A nanobody against an AP2-like DNA-binding domain

The starting design was a 116-residue nanobody that sat against strands and an adjoining loop of its target, an AP2-like DNA-binding integrase domain-containing protein from Roseibacillus ishigakijimensis. All structures and binding changes described here were computed, not measured.

Target sequence: MKSKPNLTRFTYETAAFEGWRLCISRGGKTFTKYYSDKQFGGPRQSLAAAESKLAALKDLLENSRKMNGKLTQTTIRKAEKLLKEG

Starting nanobody, numbered sequentially along the chain: QVQLVESGGGLVRTGGSLRLSCAASGSLNEDDFVKWYRQAPGLQREWIATIVYDGVTDYASSVEGRFTGSRENEETVYLYLNNLEPEDTAVYYCEVYDVDTGESYWGQGTQVTVSS

Folding the sequences together gives this model.
């Protein structure tokens, strides 16, 4: 499986980890979360979890108001809470 | 130039437990994987666990269910060794691996000895 925007694929051969990294930056803040193939039951399942969270996170960030080109603390807290939820 | 120090090794009886730590001289970041390896006398170095930024850990089958990795903060990662067996006797090493640059740093190792 190949990496795509905001979703990086890792394998045991390169990183001793099989899974996906979600990484997105908006308004000077970077949000990161890892999804293990083992935790989710396979590479398709971990990708689906990552894609679902990425879509929700993009929607939150694109619909938020910014102050001086930066995310508000309220938006940052919402995004961080969103990432922690399963 | 991150420096790593492993600690927590020692002599324990079969069935015992130890906690190993990997302490970095600087902050680890979101792209730093902490990998644990071990090397028994006369054998090749064996990967045993990878701990990523948010604490997600993958294990080799030989240790899964007995060993638990934990990333406590930006500087320290632990490996909990439970239900130890004589076959777990080895020098345990941590490696910090930056997945984006490919740079890695190794500690000196900590000896674990499991007596029957």
């Amino acid at each position: 499986m190949k990496s795509k925007p905001n979703l990086t694929r890792f394998t045991y051969e390169t990183a001793a980890f099989e899974g996906w990294r979600l990484c997105i930056s908006r308004g000077g803040k970077t949000f990161t979360k890892y999804y293990s193939d083992k935790q989710f039951g396979g590479p398709r399942q971990s990708l689906a979890a990552a894609e679902s969270k990425l879509a929700a996170l993009k929607d939150l960030l694109e619909n938020s108001r910014k102050m001086n080109g930066k995310l508000t603390q309220t938006t940052i807290r919402k995004a961080e809470k969103l990432l922690k939820e399963g | 130039q991150v420096q790593l120090v492993e600690s927590g090794g020692g002599l324990v009886r079969t069935g015992g437990s130890l906690r190993l730590s990997c302490a970095a001289s600087g902050s680890l970041n979101e792209d730093d994987f902490v990998k644990w390896y071990r090397q028994a006398p006369g054998l090749q170095r064996e990967w045993i666990a990878t701990i990523v930024y948010d604490g997600v850990t993958d294990y080799a089958s030989s240790v899964e269910g007995r060993f638990t990795g934990s990333r406590e903060n930006e500087e320290t990662v632990y490996l909990y060794l439970n239900n130890l067996e004589p076959e777990d006797t080895a020098v345990y090493y941590c490696e910090v691996y930056d997945v984006d640059t490919g740079e890695s740093y190794w500690g000196q190792g900590t000896q674990v000895t499991v007596s029957s």

The binder's CDR1 and CDR2 lay across the target's aromatic residues Phe10, Tyr12, Phe17 and Tyr34, while framework Trp47 and CDR3 Tyr97 met its Ala15 and Ala16 loop. Acidic binder residues paired with the target's Arg21 and Lys38. Each trial applied one mutation to the parent, the best design up to that point.

The first trial, D58L, gave a variant predicted to be a far worse binder than the parent. In CDR2, Asp58 had hydrogen-bonded to the target's Tyr12, Ser36 and Glu18 backbone while packing against Tyr12 and Phe17. The variant could not be placed reliably, but a leucine side chain forms no hydrogen bonds, which probably made it a poor fit among these polar partners.

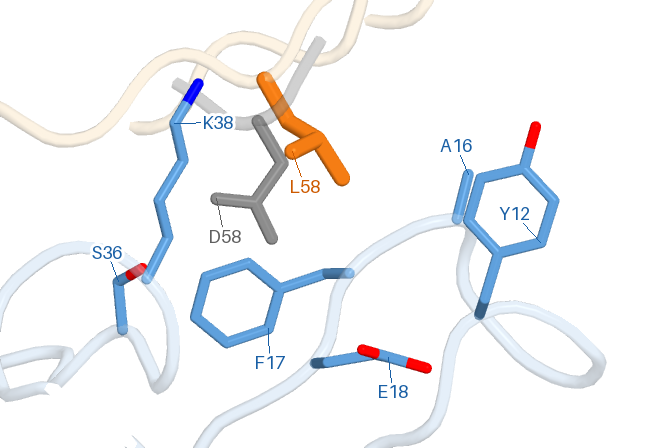
D58L, with the old side chain in gray, the new one in orange and target residues including Tyr12, Glu18 and Ser36 in blue. Each close-up shows one of several predicted models, with close polar atoms joined by dashes; the text goes by what most predictions agree on, which may be fewer bonds.

With D58S in place, the binder was predicted to underperform the parent. Its pose was uncertain. Serine is polar, but one short, neutral hydroxyl presumably could not serve all the partners of the carboxylate.

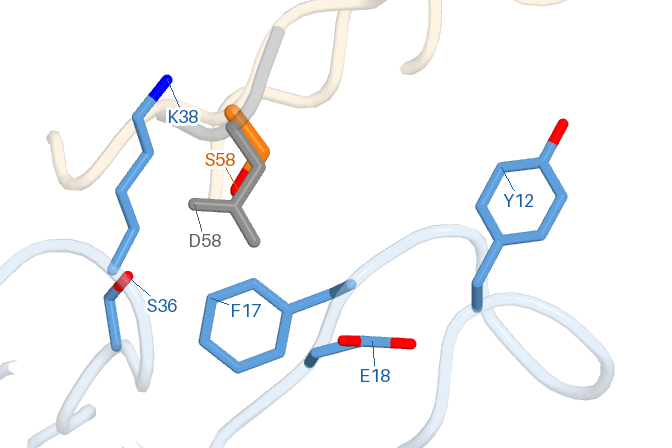
D58S near the target's Tyr12, Phe17, Glu18 and Ser36.

In the computational screen, D58W was predicted to weaken binding greatly. Again no dependable pose emerged. An indole might stack with the target's Tyr12 or Phe17, but it is bulky and cannot accept hydrogen bonds as aspartate does.

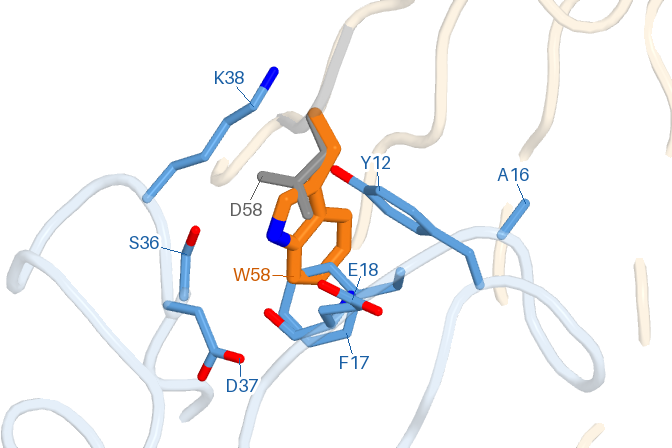
D58W laid onto the parent's pose, near the target's Tyr12, Phe17, Glu18 and Ser36.

Binding was next evaluated for D31Y, which hurt it in the prediction. Asp31 of CDR1 had formed a salt bridge with the target's Arg21. The variant's placement was unresolved, so loss of that charge pairing was only a likely explanation.

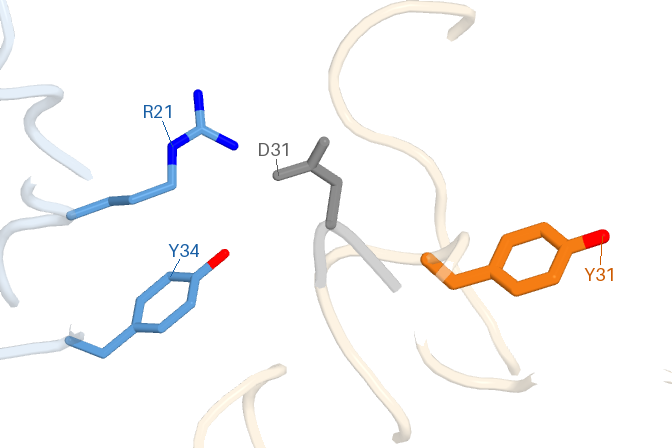
D31Y laid onto the parent's pose, beside the target's Arg21 and Tyr34.

The D100Q form was predicted to grip the target less tightly. Asp100, in CDR3, was the binder's other partner for Arg21. No trustworthy pose was obtained, but a neutral amide would be expected to attract arginine less than a carboxylate.

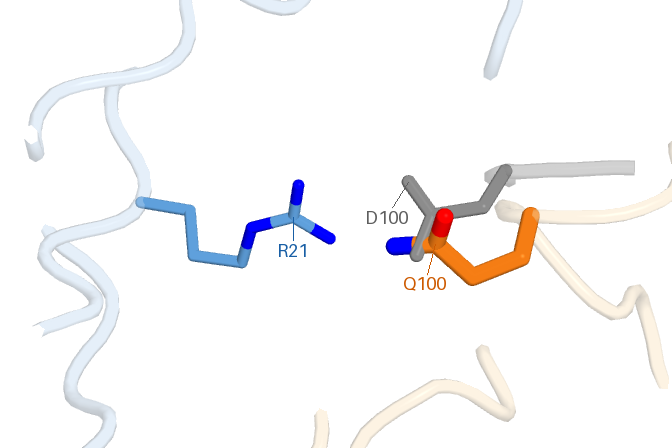
D100Q beside the target's Arg21.

The F33M variant was a worse predicted binder than the parent. Phe33 of CDR1 had nestled among the target's Phe10, Ala15, Phe17 and Tyr34. The variant found no settled position, and the result suggested that a flexible hydrophobic chain could not replace a flat ring in this aromatic cluster.

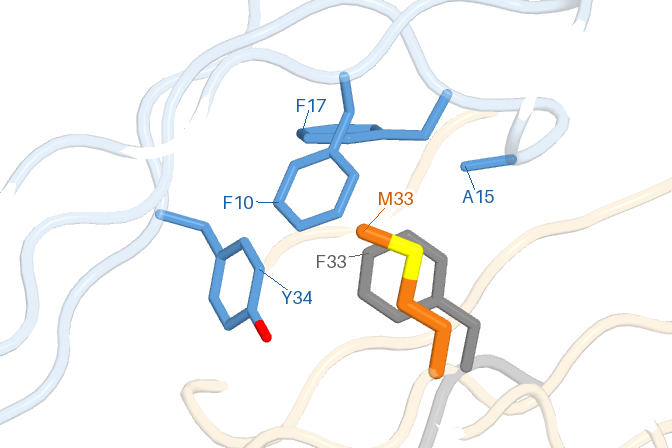
F33M among the target's Phe10, Ala15, Phe17 and Tyr34.

With D100E, the binder appeared in the model to roughly match the parent, which was retained. Glutamate kept the salt bridge to the target's Arg21, although the binder's Glu30 lost its hydrogen bond to target Thr32. Set beside the similarly sized glutamine, it implied that charge mattered more than length here.

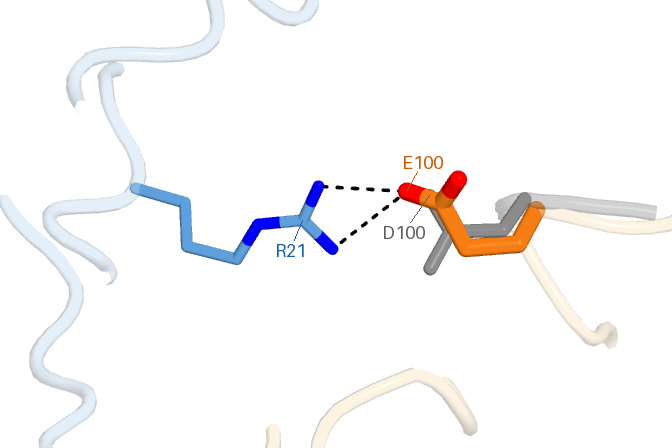
D100E beside the target's Arg21.

D32Y was predicted to strengthen binding, and this variant became the parent. Neither aspartate nor tyrosine at this CDR1 position touched the target consistently, and the bond from binder Glu30 to target Thr32 disappeared. The contacts did not explain the gain, though an effect on loop shape was conceivable.

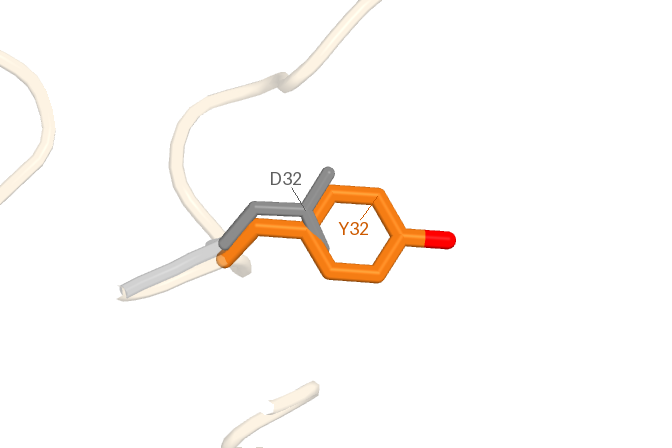
D32Y, with no target residue close enough to be drawn.

Evaluation of D58N indicated that it hurt predicted binding. Asparagine still packed against the target's Phe17 and hydrogen-bonded to Ser36 and the Glu18 backbone. It lost both the bond and the packing with Tyr12, however, and the backbone of binder Tyr59 released target Lys38. Since even this close mimic fell short, the site seemed to need the carboxylate itself.

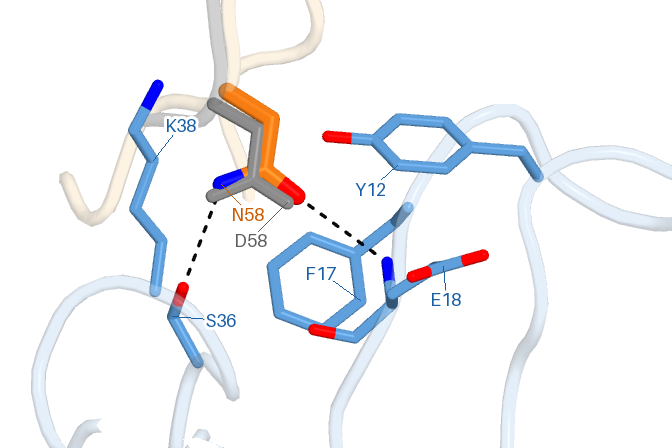
D58N near the target's Tyr12, Phe17, Ser36 and Lys38.

The F33S form gripped the target far less tightly in the prediction. Its pose could not be established. Serine would leave the space among the target's aromatic rings largely empty, consistent with a larger penalty than methionine incurred.

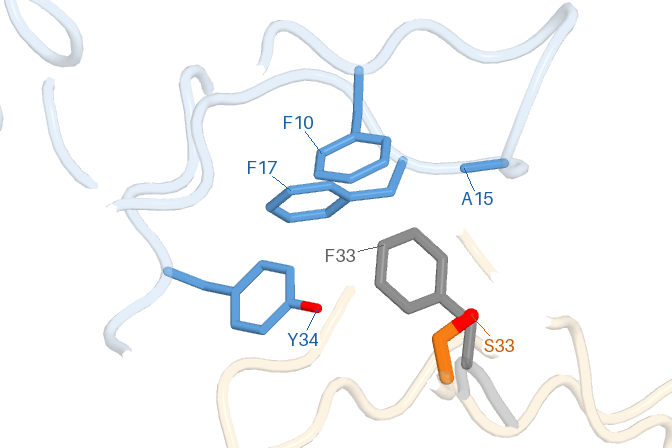
F33S among the target's Phe10, Ala15, Phe17 and Tyr34.

The Y53F variant was about as good a predicted binder as the parent and was not carried forward. At this CDR2 position, both rings leaned on the target's Tyr34, so the hydroxyl appeared dispensable.

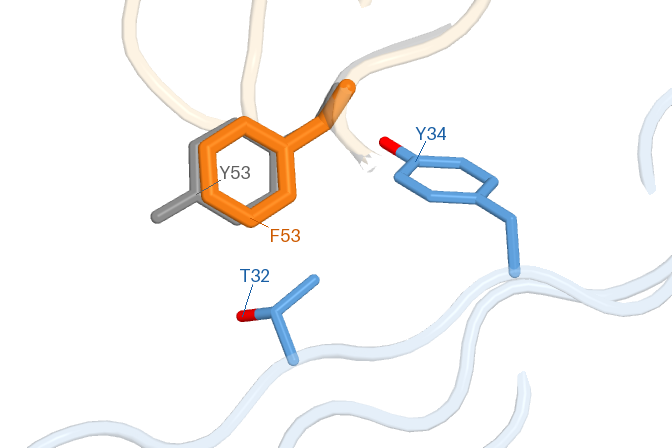
Y53F beside the target's Thr32 and Tyr34.

With V52T in place, the binder was predicted to outbind the parent, and it took over that role. Threonine, shaped like valine but bearing a hydroxyl, kept this CDR2 position's packing against the target's Phe17 and Tyr34. Nearby, binder Val56 gained contact with Tyr34 and Ser36, and Asp58 formed a salt bridge with Lys38. Packing was lost from binder Thr50, Tyr53 and Asp58 to target Ala16, Tyr34 and Phe17, respectively. The benefit may have come from this resettling of CDR2, since the hydroxyl made no bond to the target.

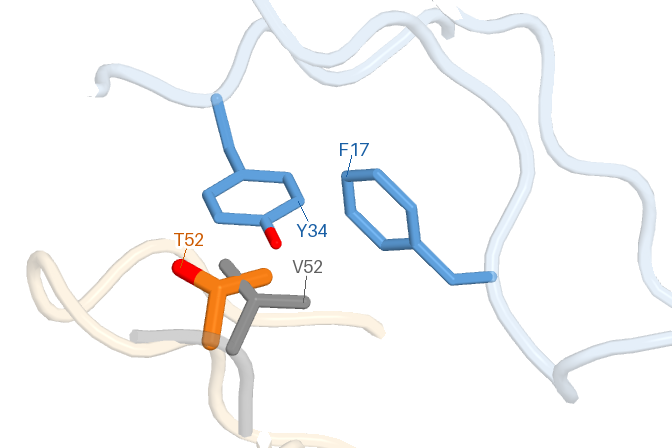
V52T beside the target's Phe17 and Tyr34.

The screen predicted that D54F would weaken binding sharply. Asp54 of CDR2 had rested against the target's Lys33 and Tyr34 and hydrogen-bonded to the Tyr34 backbone. The variant gave no reliable pose, but a phenyl ring could not supply that bond and may have crowded the strand.

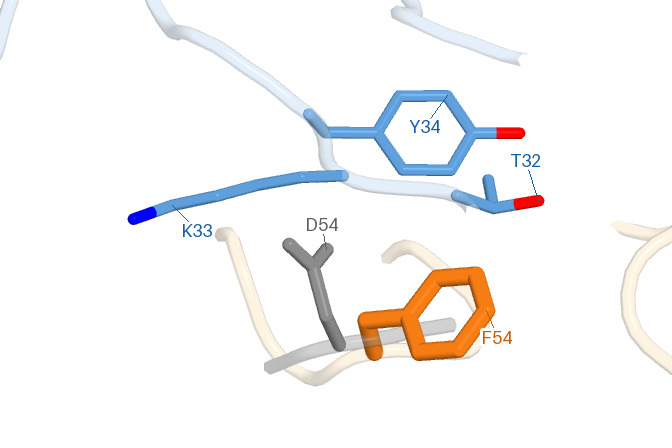
D54F beside the target's Thr32, Lys33 and Tyr34.

Binding was then evaluated for Y97W, which helped in the prediction and was carried forward. Tyr97 of CDR3 had touched the target's Ala15 and hydrogen-bonded to the Thr14 backbone. Tryptophan gave up that bond but covered Phe10, Thr14 and Ala15, so its broader nonpolar surface plausibly outweighed the loss. Binder Lys35 also gained a bond to the Ala15 backbone, and Tyr53 reached target Thr32. In exchange, binder Glu30 lost its backbone bond to Tyr34, Phe33 left Ala15, and Val56 left Ser36.

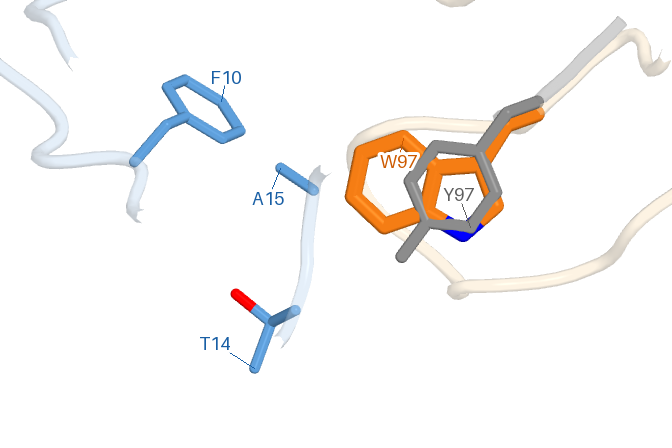
Y97W beside the target's Phe10, Thr14 and Ala15.

The N29F form was predicted to grip the target more tightly and became the parent. Neither side chain at this CDR1 position made lasting contact with the target. Nearby Asp31, however, regained a salt bridge to target Arg21 that had lapsed in the parent, and both packed against and hydrogen-bonded to Tyr34. Packing from binder Tyr53, Asp58 and Trp97 to target Thr32, Lys38 and Thr14, respectively, fell away. Phenylalanine may have acted indirectly by positioning CDR1.

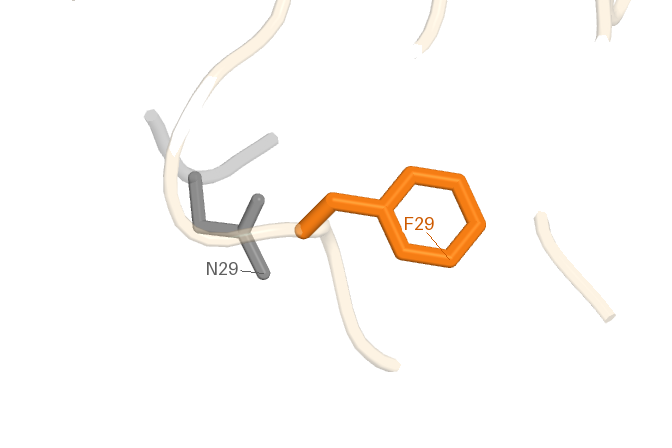
N29F, with no target residue close enough to be drawn.

The V56F variant was a far worse predicted binder than the parent. Val56 of CDR2 had fitted against the target's Phe17 and Tyr34. Phenylalanine kept Phe17 but traded Tyr34 for Ser36 and Gln39, while binder Phe33 lost its packing with Phe10, and Asp58 its packing with Tyr12 and Phe17. The larger ring seemed to pry neighboring contacts apart.

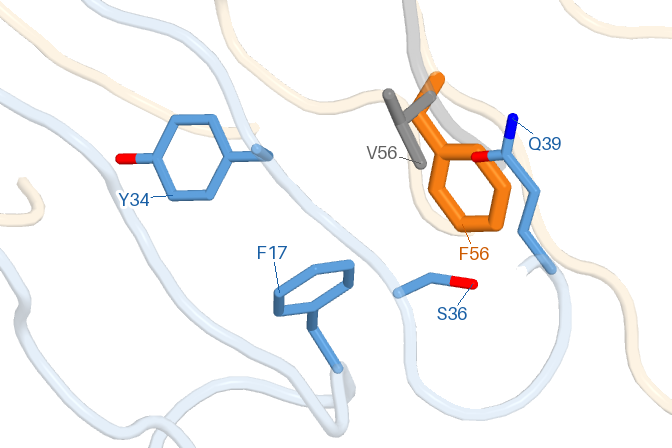
V56F near the target's Phe17, Tyr34, Ser36 and Gln39.

The best design overall was therefore N29F+D32Y+V52T+Y97W. It was predicted to bind far better than the starting nanobody, with a confidently modelled interface.

Final sequence: QVQLVESGGGLVRTGGSLRLSCAASGSLFEDYFVKWYRQAPGLQREWIATITYDGVTDYASSVEGRFTGSRENEETVYLYLNNLEPEDTAVYYCEVWDVDTGESYWGQGTQVTVSS

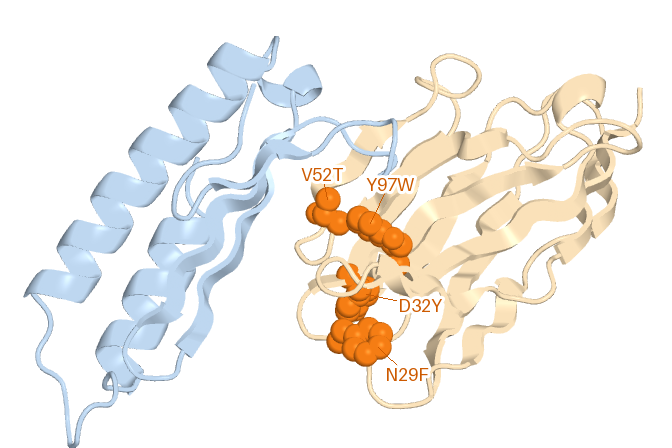
The final complex, with the target in pale blue, the binder in pale orange and the side chains that differ from the start as orange spheres.

The predictions favored a binder that filled the target's aromatic patch and met its polar groups with carboxylates. Phenylalanine suited binder position 33, among target Phe10, Phe17 and Tyr34, and tryptophan suited position 97, over Ala15. Compact, branched Thr52 and Val56 fitted against Phe17 and Tyr34, while either tyrosine or phenylalanine served at 53. Aspartate was preferred at 58, facing Tyr12, the Glu18 backbone and Lys38, and at 54, against the Tyr34 backbone. The target's Arg21 was best met by Asp31 and either acidic residue at 100. Aromatic residues at 29 and 32 were favored too, despite making no steady contact. The changes to avoid, on these predictions, were neutralizing the carboxylates at 31, 54, 58 or 100, removing the ring at 33, and placing a bulky ring at 56.